# Mutations in a minibinder against a putative transposase

The target is a putative transposase of the IS4/5 family from Burkholderiaceae.

Target sequence: MIKIPLSDDAWMHVEHLFREPQSPRGRPRRAPREILDAILWIQQSGEKWHRLPASFPPQQTCYARYIAWRRSGALERAIELLGTRQCGDGRA

Starting binder sequence: SEMADFKRIIARLARLGRRFEKSGGKSYTLEEFKDDREDLLEEYGGKLSPDNKVTLFIIVGKINDPKPFMRYLRLLLKMGAKAFVRRYGHEFQ

Computed backbone of the complex, before any changes:
């Protein structure tokens, strides 16, 4: 299980996967970080998108990024990197 | 094909809409309707273009009245996602 919200350290290890072309410089990285937090929350909780807590970015924004990042492979790669950091997730 | 999968998910979503309409929200509740529509989107996750998935998600996220819901599904199927969003996207903001 990946901790949500991501720690600064965890985010730093995956941040490179989520740089966007439309404003890579100076674009606040917290938007992709907060969106990733929401996506991971959905996946780990098994909840539907319409139940995404209001503290996360709007569900339509998160869903659109989820579809894009799932197709690009960024999400799978991020989960792999975050899962490697949690290799001893209570089973090791 | 992608068009066959697109027609299929739209037909299945429309069937949920008819079920919700018939039940009057009693034996088949709004929460169940919302859940089942999202389950269908996930079931088709790798079978639809990103544009079609995101556009379907807009409809299922914004439209819960079954008659408008089914009407927008027919429009989306007829026009395709890009034309649909160009023409109706402002109505969902």
């Amino acid at each position: 299980m990946i901790k949500i919200p991501l720690s600064d350290d965890a985010w730093m290890h995956v941040e490179h996967l989520f740089r966007e072309p439309q404003s890579p410089r100076g674009r606040p990285r917290r938007a992709p970080r907060e969106i990733l937090d929401a996506i991971l929350w959905i996946q780990q909780s098994g909840e539907k998108w319409h139940r995404l807590p209001a503290s996360f970015p709007p569900q339509q924004t998160c869903y659109a990024r989820y579809i894009a990042w799932r197709r690009s492979g960024a999400l799978e790669r991020a989960i792999e990197l975050l899962g490697t950091r949690q290799c001893g997730d209570g089973r090791a | 094909s992608e068009m066959a999968d697109f027609k299929r998910i739209i037909a299945r979503l429309a069937r949920l809409g008819r079920r919700f309409e018939k039940s009057g929200g009693k034996s088949y509740t709004l929460e169940e309707f919302k859940d089942d529509r999202e389950d269908l989107l996930e079931e088709y996750g790798g079978k639809l273009s990103p544009d079609n998935k995101v556009t379907l998600f807009i409809i299922v996220g914004k439209i819960n009245d079954p008659k408008p819901f089914m009407r927008y599904l027919r429009l989306l199927l007829k026009m395709g996602a890009k034309a649909f969003v160009r023409r109706y996207g402002h109505e969902f903001q």

All structures and binding effects described here are predicted by computation, and none is measured.

1. The starting binder is the first reference, the design a mutant is made from and compared with. What does p.Gly45Glu do in its second helix, where the glycine only grazes target Arg70? It is predicted to strengthen binding, and the mutant becomes the reference. Glu45 lies against target Arg70 and forms a salt bridge with it, a pairing of opposite charges that probably explains the gain.

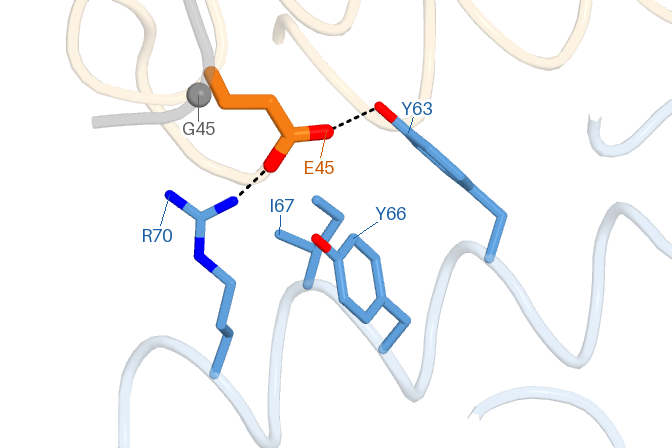
The p.Gly45Glu site, with the old residue in gray, the new one in orange, and target Tyr63, Tyr66, Ile67 and Arg70 in blue. In every panel, a dashed line is a polar contact in that particular model; the text follows the consensus of the predictions, so the two can differ.

2. Binder Ile63 sits in a loop, with no lasting target contact. How does p.Ile63Ala fare? It is computed to be strongly unfavorable. Alanine also stays off the target, but binder Glu45 loses its packing against target Arg70, binder Pro50 and Val54 leave target Ile67, and binder Phe92 meets target Gln60. The isoleucine may support the fold that positions the binding helices.

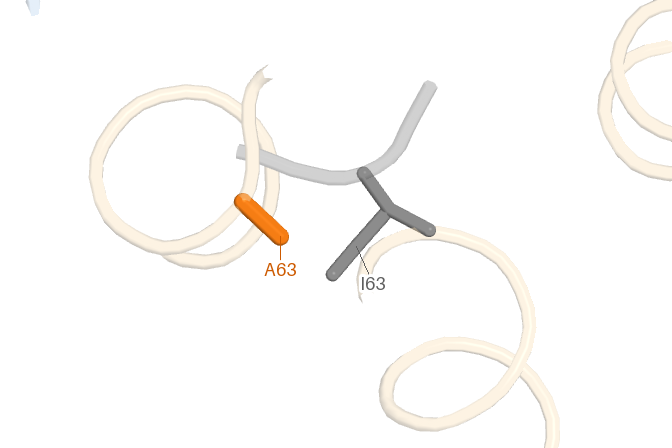
The p.Ile63Ala site, with no target residue near enough to draw.

3. What follows from p.Phe57Glu, which replaces a third-helix ring lying against target Trp49, Gln59, Gln60 and Tyr63? The mutant is predicted to bind much worse, and it cannot be placed reliably on the target. A charged carboxylate is probably a poor substitute for a broad nonpolar surface between aromatic neighbors.

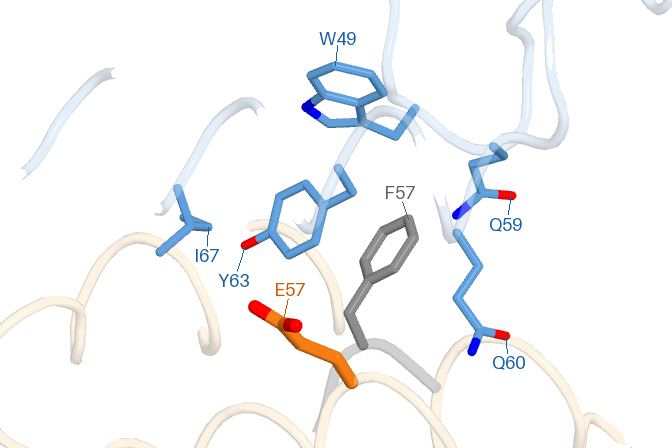
Mutation p.Phe57Glu among target Trp49, Gln59, Gln60, Tyr63 and Ile67.

4. In the binder's second helix, Glu31 forms a salt bridge with target Arg51. What is the effect of p.Glu31Ala? It is predicted to weaken binding. Alanine makes no stable target contact, suggesting that a negative charge near this arginine is useful.

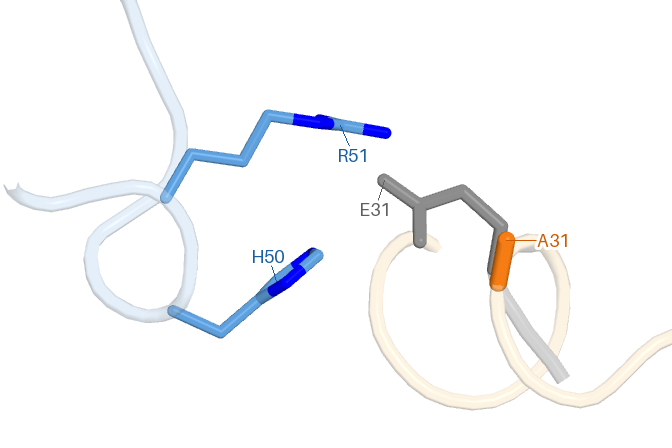
Mutation p.Glu31Ala beside target His50 and Arg51.

5. Binder Asp35 touches target Lys48, hydrogen-bonds to His50 and pairs with Arg51. One turn along, binder Glu38 rests on target Lys48 and Trp49 and hydrogen-bonds to the backbone of Trp49 and His50, while Gly61 in the binder's third helix skims target Gln59 and Gln60. What do p.Asp35Glu, p.Glu38Asp and p.Gly61Ile do together? They are computed to be highly unfavorable, leaving no dependable binding geometry. Charge is conserved, so the acids' altered reach or the isoleucine's bulk may be responsible.

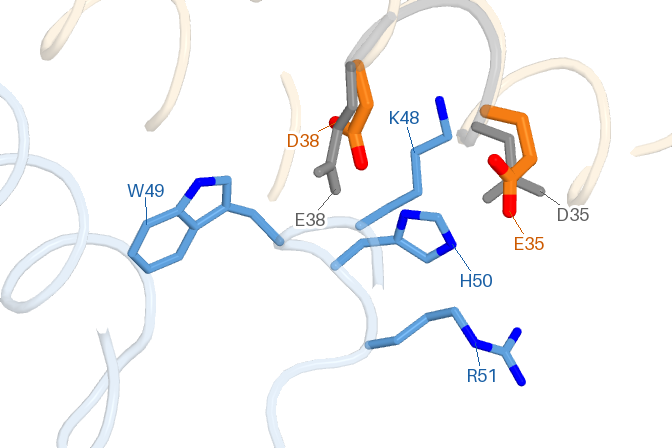
Mutations p.Glu38Asp and p.Asp35Glu with target Lys48, Trp49, His50 and Arg51.

6. How does p.Asp35Gln alone affect the binder, given the aspartate's contacts with target Lys48, His50 and Arg51? It is predicted to weaken binding greatly. Glutamine keeps the contact with target Lys48 and the hydrogen bond to His50 but lacks the salt bridge to Arg51. That points to the lost charge, although the extra length could also matter.

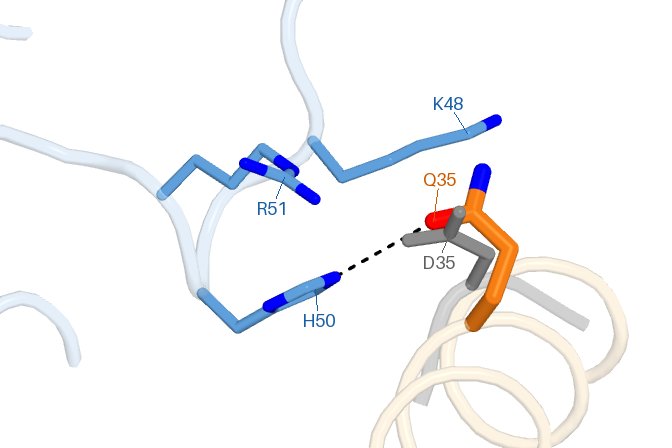
Mutation p.Asp35Gln facing target Lys48, His50 and Arg51.

7. Binder Glu31 pairs with target Arg51, binder Lys34 leans on target His50, and binder Lys53 lies against target Ile67. What comes of combining p.Glu31Asp, p.Lys34Glu and p.Lys53Phe? This mutant is predicted to bind far worse. All three positions keep their contacts and Phe53 adds target Tyr63, while binder Pro50 slips off target Ile67. These modest shifts do not explain so large a drop.

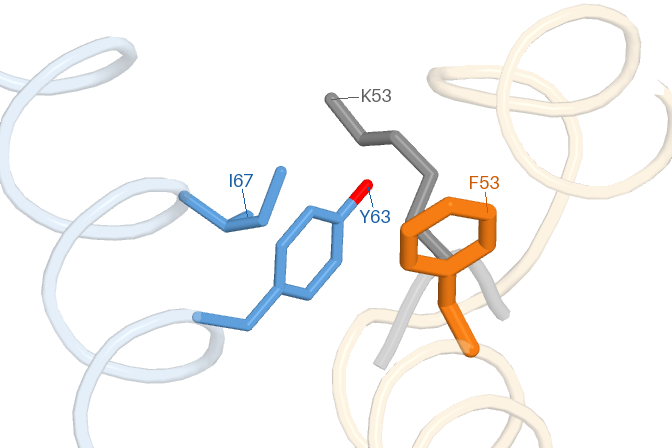
Mutation p.Lys53Phe next to target Tyr63 and Ile67.

8. What about p.Glu38Gln, p.Asp39Glu and p.Phe57Gln? In the reference, Glu38 holds the target loop's backbone, Asp39 forms a salt bridge with target Lys48, and Phe57 sits by target Trp49 and Tyr63. The combination is computed to be very unfavorable. No trustworthy complex emerges; weaker hydrogen bonding and the missing ring are plausible causes, but their effects cannot be separated.

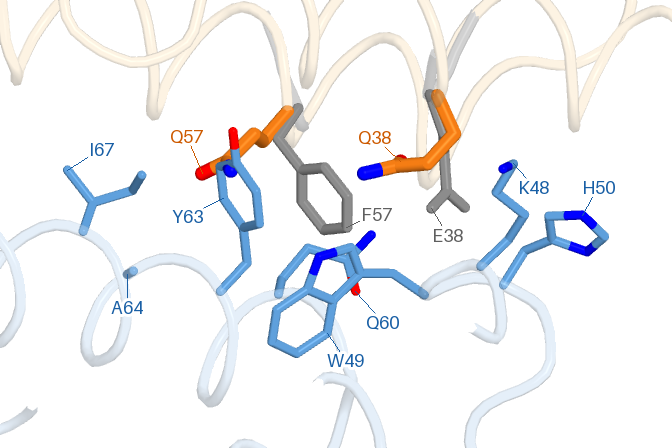
Mutations p.Phe57Gln and p.Glu38Gln, laid onto the reference pose, with target Lys48, Trp49, His50, Gln60, Tyr63, Ala64 and Ile67.

9. Mutations p.Glu31Leu, p.Lys34Met and p.Phe57Ile put nonpolar side chains at binder positions that meet target Arg51, His50 and the patch around Trp49, respectively. What results? They are predicted to weaken binding sharply, and the binder's placement becomes uncertain. Leucine cannot form a salt bridge and isoleucine lacks a flat aromatic face, so either may contribute.

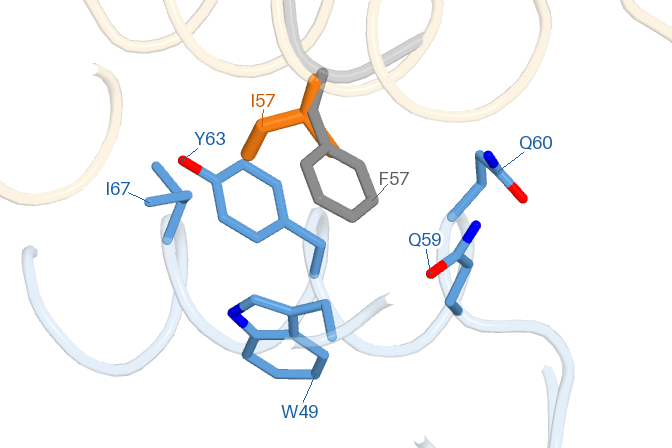
Mutation p.Phe57Ile, overlaid on the reference pose, with target Trp49, Gln59, Gln60, Tyr63 and Ile67.

10. Near the start of the binder's third helix, Pro50 rests against target Ile67 and Arg71. How does p.Pro50Glu compare? The mutant is predicted to bind worse. Glu50 still touches target Ile67 but does not engage Arg71, and binder Glu45 loses its packing against target Arg70. Reduced contact with these arginines may be the cost in this background.

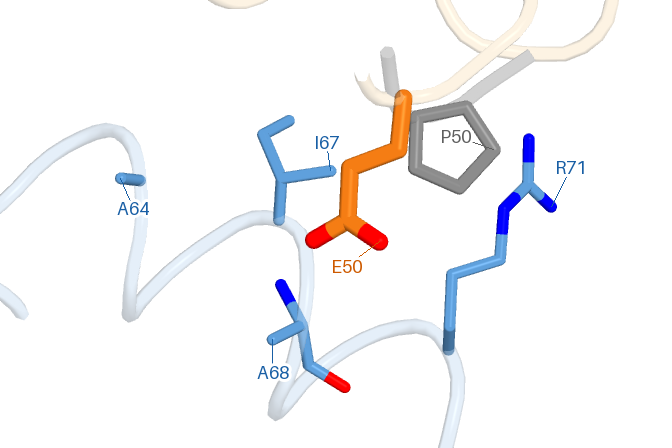
Mutation p.Pro50Glu near target Ala64, Ile67, Ala68 and Arg71.

11. What happens when p.Glu31Trp replaces the binder glutamate that pairs with target Arg51? The mutation is computed to be severely unfavorable, with no well-defined bound arrangement. Tryptophan removes the charge, and its large ring may also be hard to accommodate beside the target loop.

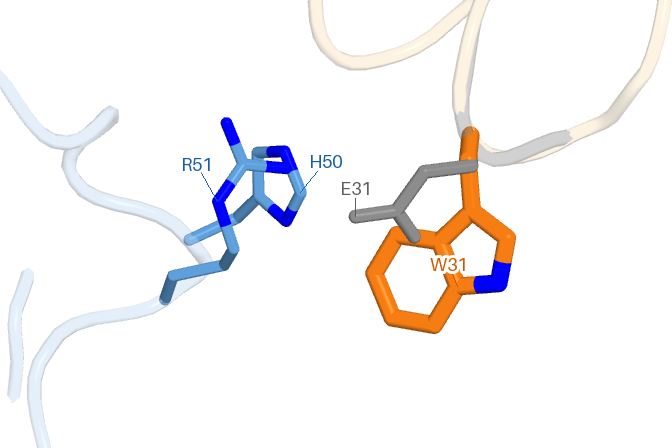
Mutation p.Glu31Trp, superimposed on the reference pose, by target His50 and Arg51.

12. How does p.Pro50Asn fare at the binder proline touching target Ile67 and Arg71? It is computed to be about neutral, so the reference keeps its proline. Asparagine touches both target residues too, suggesting that the proline ring itself is not required.

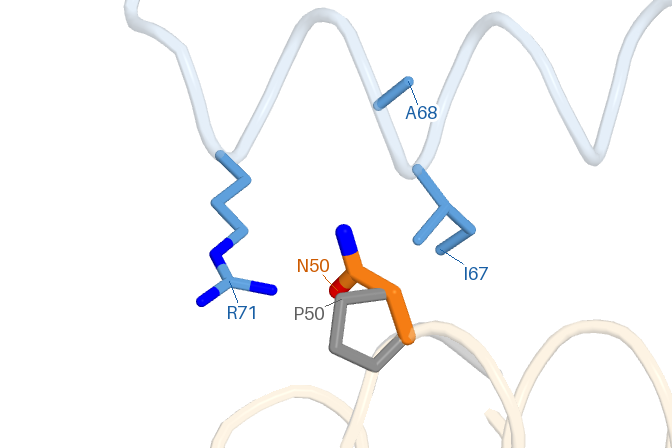
Mutation p.Pro50Asn with target Ile67, Ala68 and Arg71.

13. Binder Glu38 lies along target Lys48 and Trp49, bonding to the backbone of Trp49 and His50. What does p.Glu38Tyr do? It is predicted to weaken binding substantially, and the mutant's contacts cannot be assigned with confidence. A bulky phenol probably cannot reproduce the way a carboxylate accepts hydrogen bonds from backbone amides.

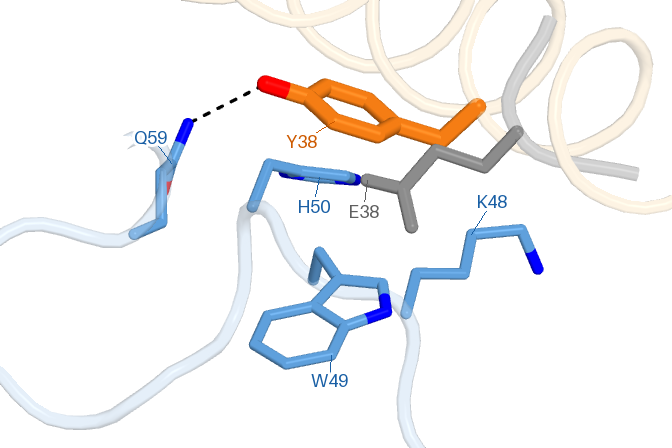
Mutation p.Glu38Tyr beside target Lys48, Trp49, His50 and Gln59.

14. Gly46, in the binder's second helix, has no persistent target contact. What is the effect of p.Gly46Asp? It is computed to be favorable and joins p.Gly45Glu in the reference. Asp46 forms a salt bridge with target Arg70, binder Glu45 gains packing and a hydrogen bond with target Tyr66, and binder Lys62 reaches target Gln60. The added charge pair probably helps seat this end of the helix.

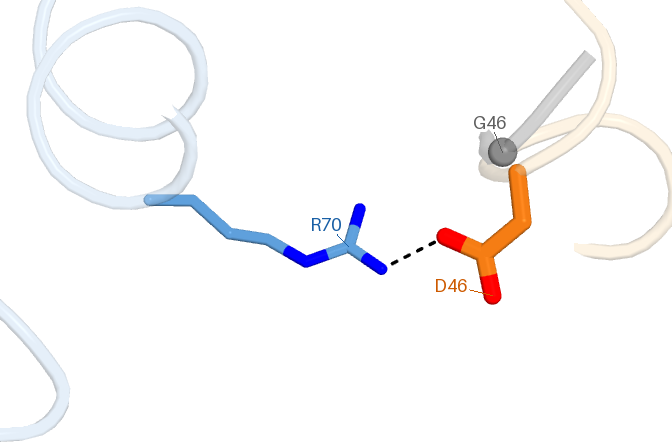
Mutation p.Gly46Asp opposite target Arg70.

15. Binder Glu38 bonds to the target loop's backbone, binder Asp39 pairs with target Lys48, and binder Glu45 engages target Tyr66 and Arg70. How do p.Glu38Tyr, p.Asp39Asn and p.Glu45Phe perform together? The mutant is predicted to bind much worse. Tyr38 touches target Lys48, Trp49 and His50 without the backbone bonds, Asn39 hydrogen-bonds to target Lys48, and Phe45 covers target Tyr66, Ile67 and Arg70. Among other shifts, binder Glu42 pairs with target Arg70. The new contacts apparently cannot replace those of three acids, and p.Glu38Tyr is already costly alone.

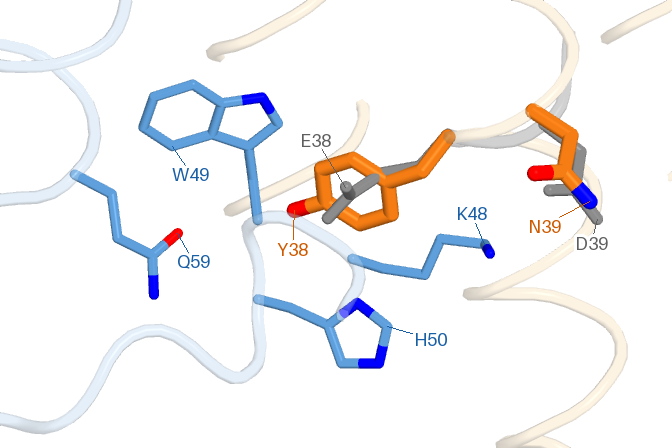
Mutations p.Glu38Tyr and p.Asp39Asn with target Lys48, Trp49, His50 and Gln59.

16. The reference now carries Asp46, and its Pro50 still meets target Ile67 and Arg71. What does p.Pro50Glu do here? It is predicted to leave binding about unchanged and is not kept. Glu50 retains target Ile67 and this time forms a salt bridge with Arg71, which may offset the cost seen in mutant 10. A mutation's effect can depend on its neighbors.

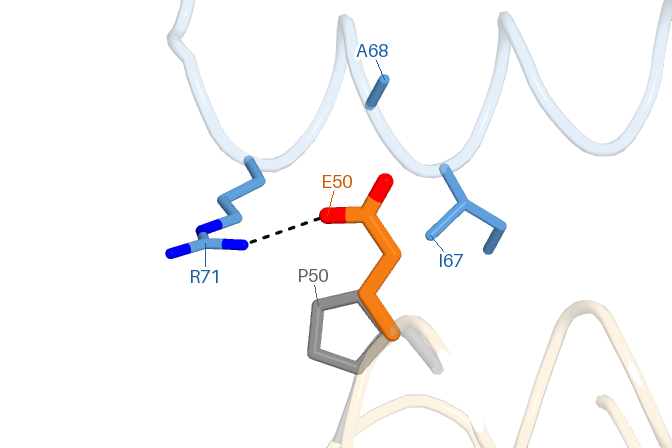
Mutation p.Pro50Glu alongside target Ile67, Ala68 and Arg71.

17. What if p.Glu38Lys reverses the charge of the binder residue bonded to the backbone of target Trp49 and His50? This is computed to be strongly unfavorable, and no convincing docked structure results. Lysine cannot accept those hydrogen bonds and is probably repelled by target Lys48.

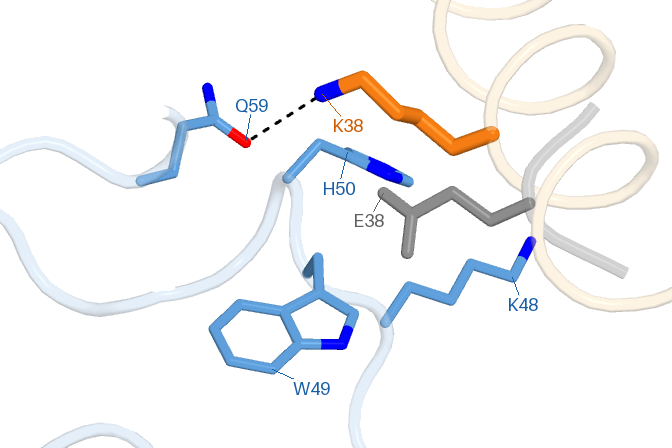
Mutation p.Glu38Lys near target Lys48, Trp49, His50 and Gln59.

18. Along the binder's third helix, Pro50 touches target Ile67 and Arg71, Lys53 lies on target Ile67 near the like-charged Arg70, and Gly61 just brushes target Gln59 and Gln60. What comes of p.Pro50Glu, p.Lys53Ile and p.Gly61Ser? The mutant is predicted to bind better and becomes the reference. Glu50 meets target Ile67 and Ala68, Ile53 fits against target Tyr63 and Ile67, and Ser61 contacts both target glutamines, hydrogen-bonding to Gln60. Binder Glu45 and Leu48 also gain backbone hydrogen bonds to target Arg71. Less repulsion, better nonpolar contact and the new hydrogen bonds may all help, but no single mutation can take the credit.

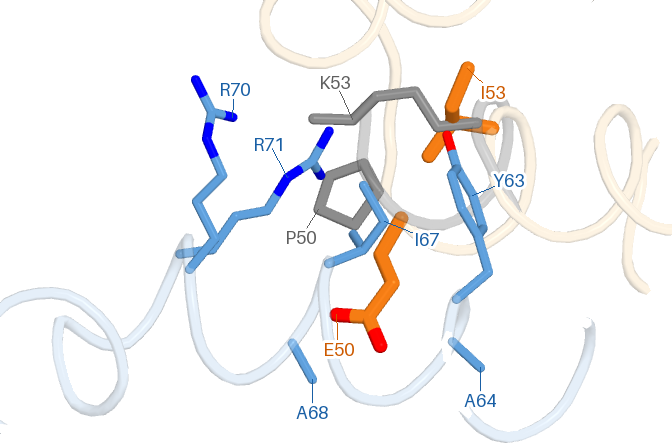
Mutations p.Pro50Glu and p.Lys53Ile with target Tyr63, Ala64, Ile67, Ala68, Arg70 and Arg71.

19. Phe6 in the binder's first helix has no regular target contact, while binder Glu31 and Asp46 pair with target Arg51 and Arg70, respectively. How do p.Phe6Leu, p.Glu31Asp and p.Asp46Glu fare? The mutant is predicted to bind about equally well, and the reference stands. Leu6 stays off the target, Asp31 only skims target His50 and Arg51, and Glu46 keeps the salt bridge. Binder Glu45 gains a hydrogen bond to target Tyr63, perhaps balancing the looser contact at position 31.

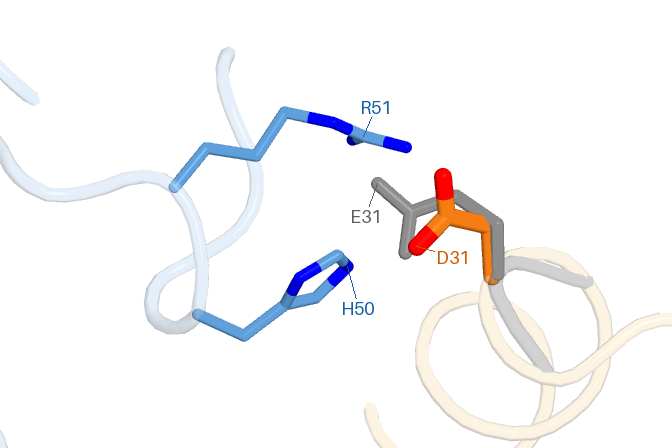
Mutation p.Glu31Asp beside target His50 and Arg51.

The best design overall is mutant 18, which carries p.Gly45Glu, p.Gly46Asp, p.Pro50Glu, p.Lys53Ile and p.Gly61Ser. It is predicted to bind far better than the starting binder, with a confidently modelled interface.

Final binder sequence: SEMADFKRIIARLARLGRRFEKSGGKSYTLEEFKDDREDLLEEYEDKLSEDNIVTLFIIVSKINDPKPFMRYLRLLLKMGAKAFVRRYGHEFQ

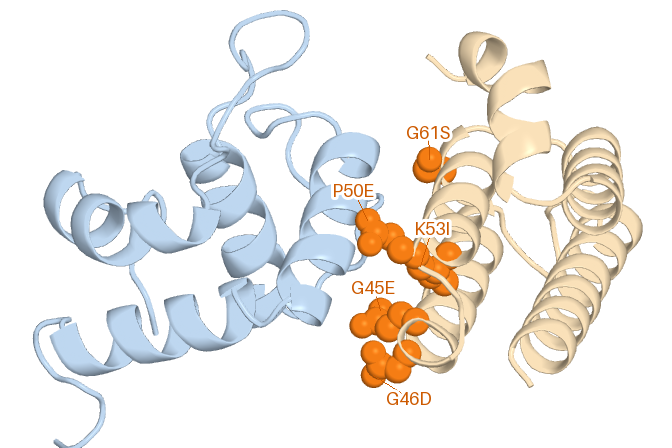
The whole final complex, with the target in pale blue, the binder in pale orange and side chains that differ from the start as orange spheres.

Against this target, the predictions favor an acidic helix spanning two positively charged patches. Facing the target loop from Lys48 to Arg51, they favor binder Glu38 for backbone hydrogen bonds, Asp35 for its salt bridge and an acid at position 31. Binder Asp39 pairs with target Lys48, though it is never changed alone. Facing target Arg70, they favor glutamate at binder position 45 and an acid at 46.

On the binder's third helix, the predictions favor keeping aromatic Phe57 against target Trp49 and Tyr63. The best design also sets nonpolar Ile53 and Val54 against target Ile67 and a small polar Ser61 by target Gln60, although none of these is tested singly. Binder position 50 is more tolerant, depending on its surroundings. The predictions argue against neutralizing or reversing the loop-facing acids, trading them for bulky rings, replacing binder Phe57 with a charged residue, or trimming binder Ile63, which seems to matter without steadily touching the target.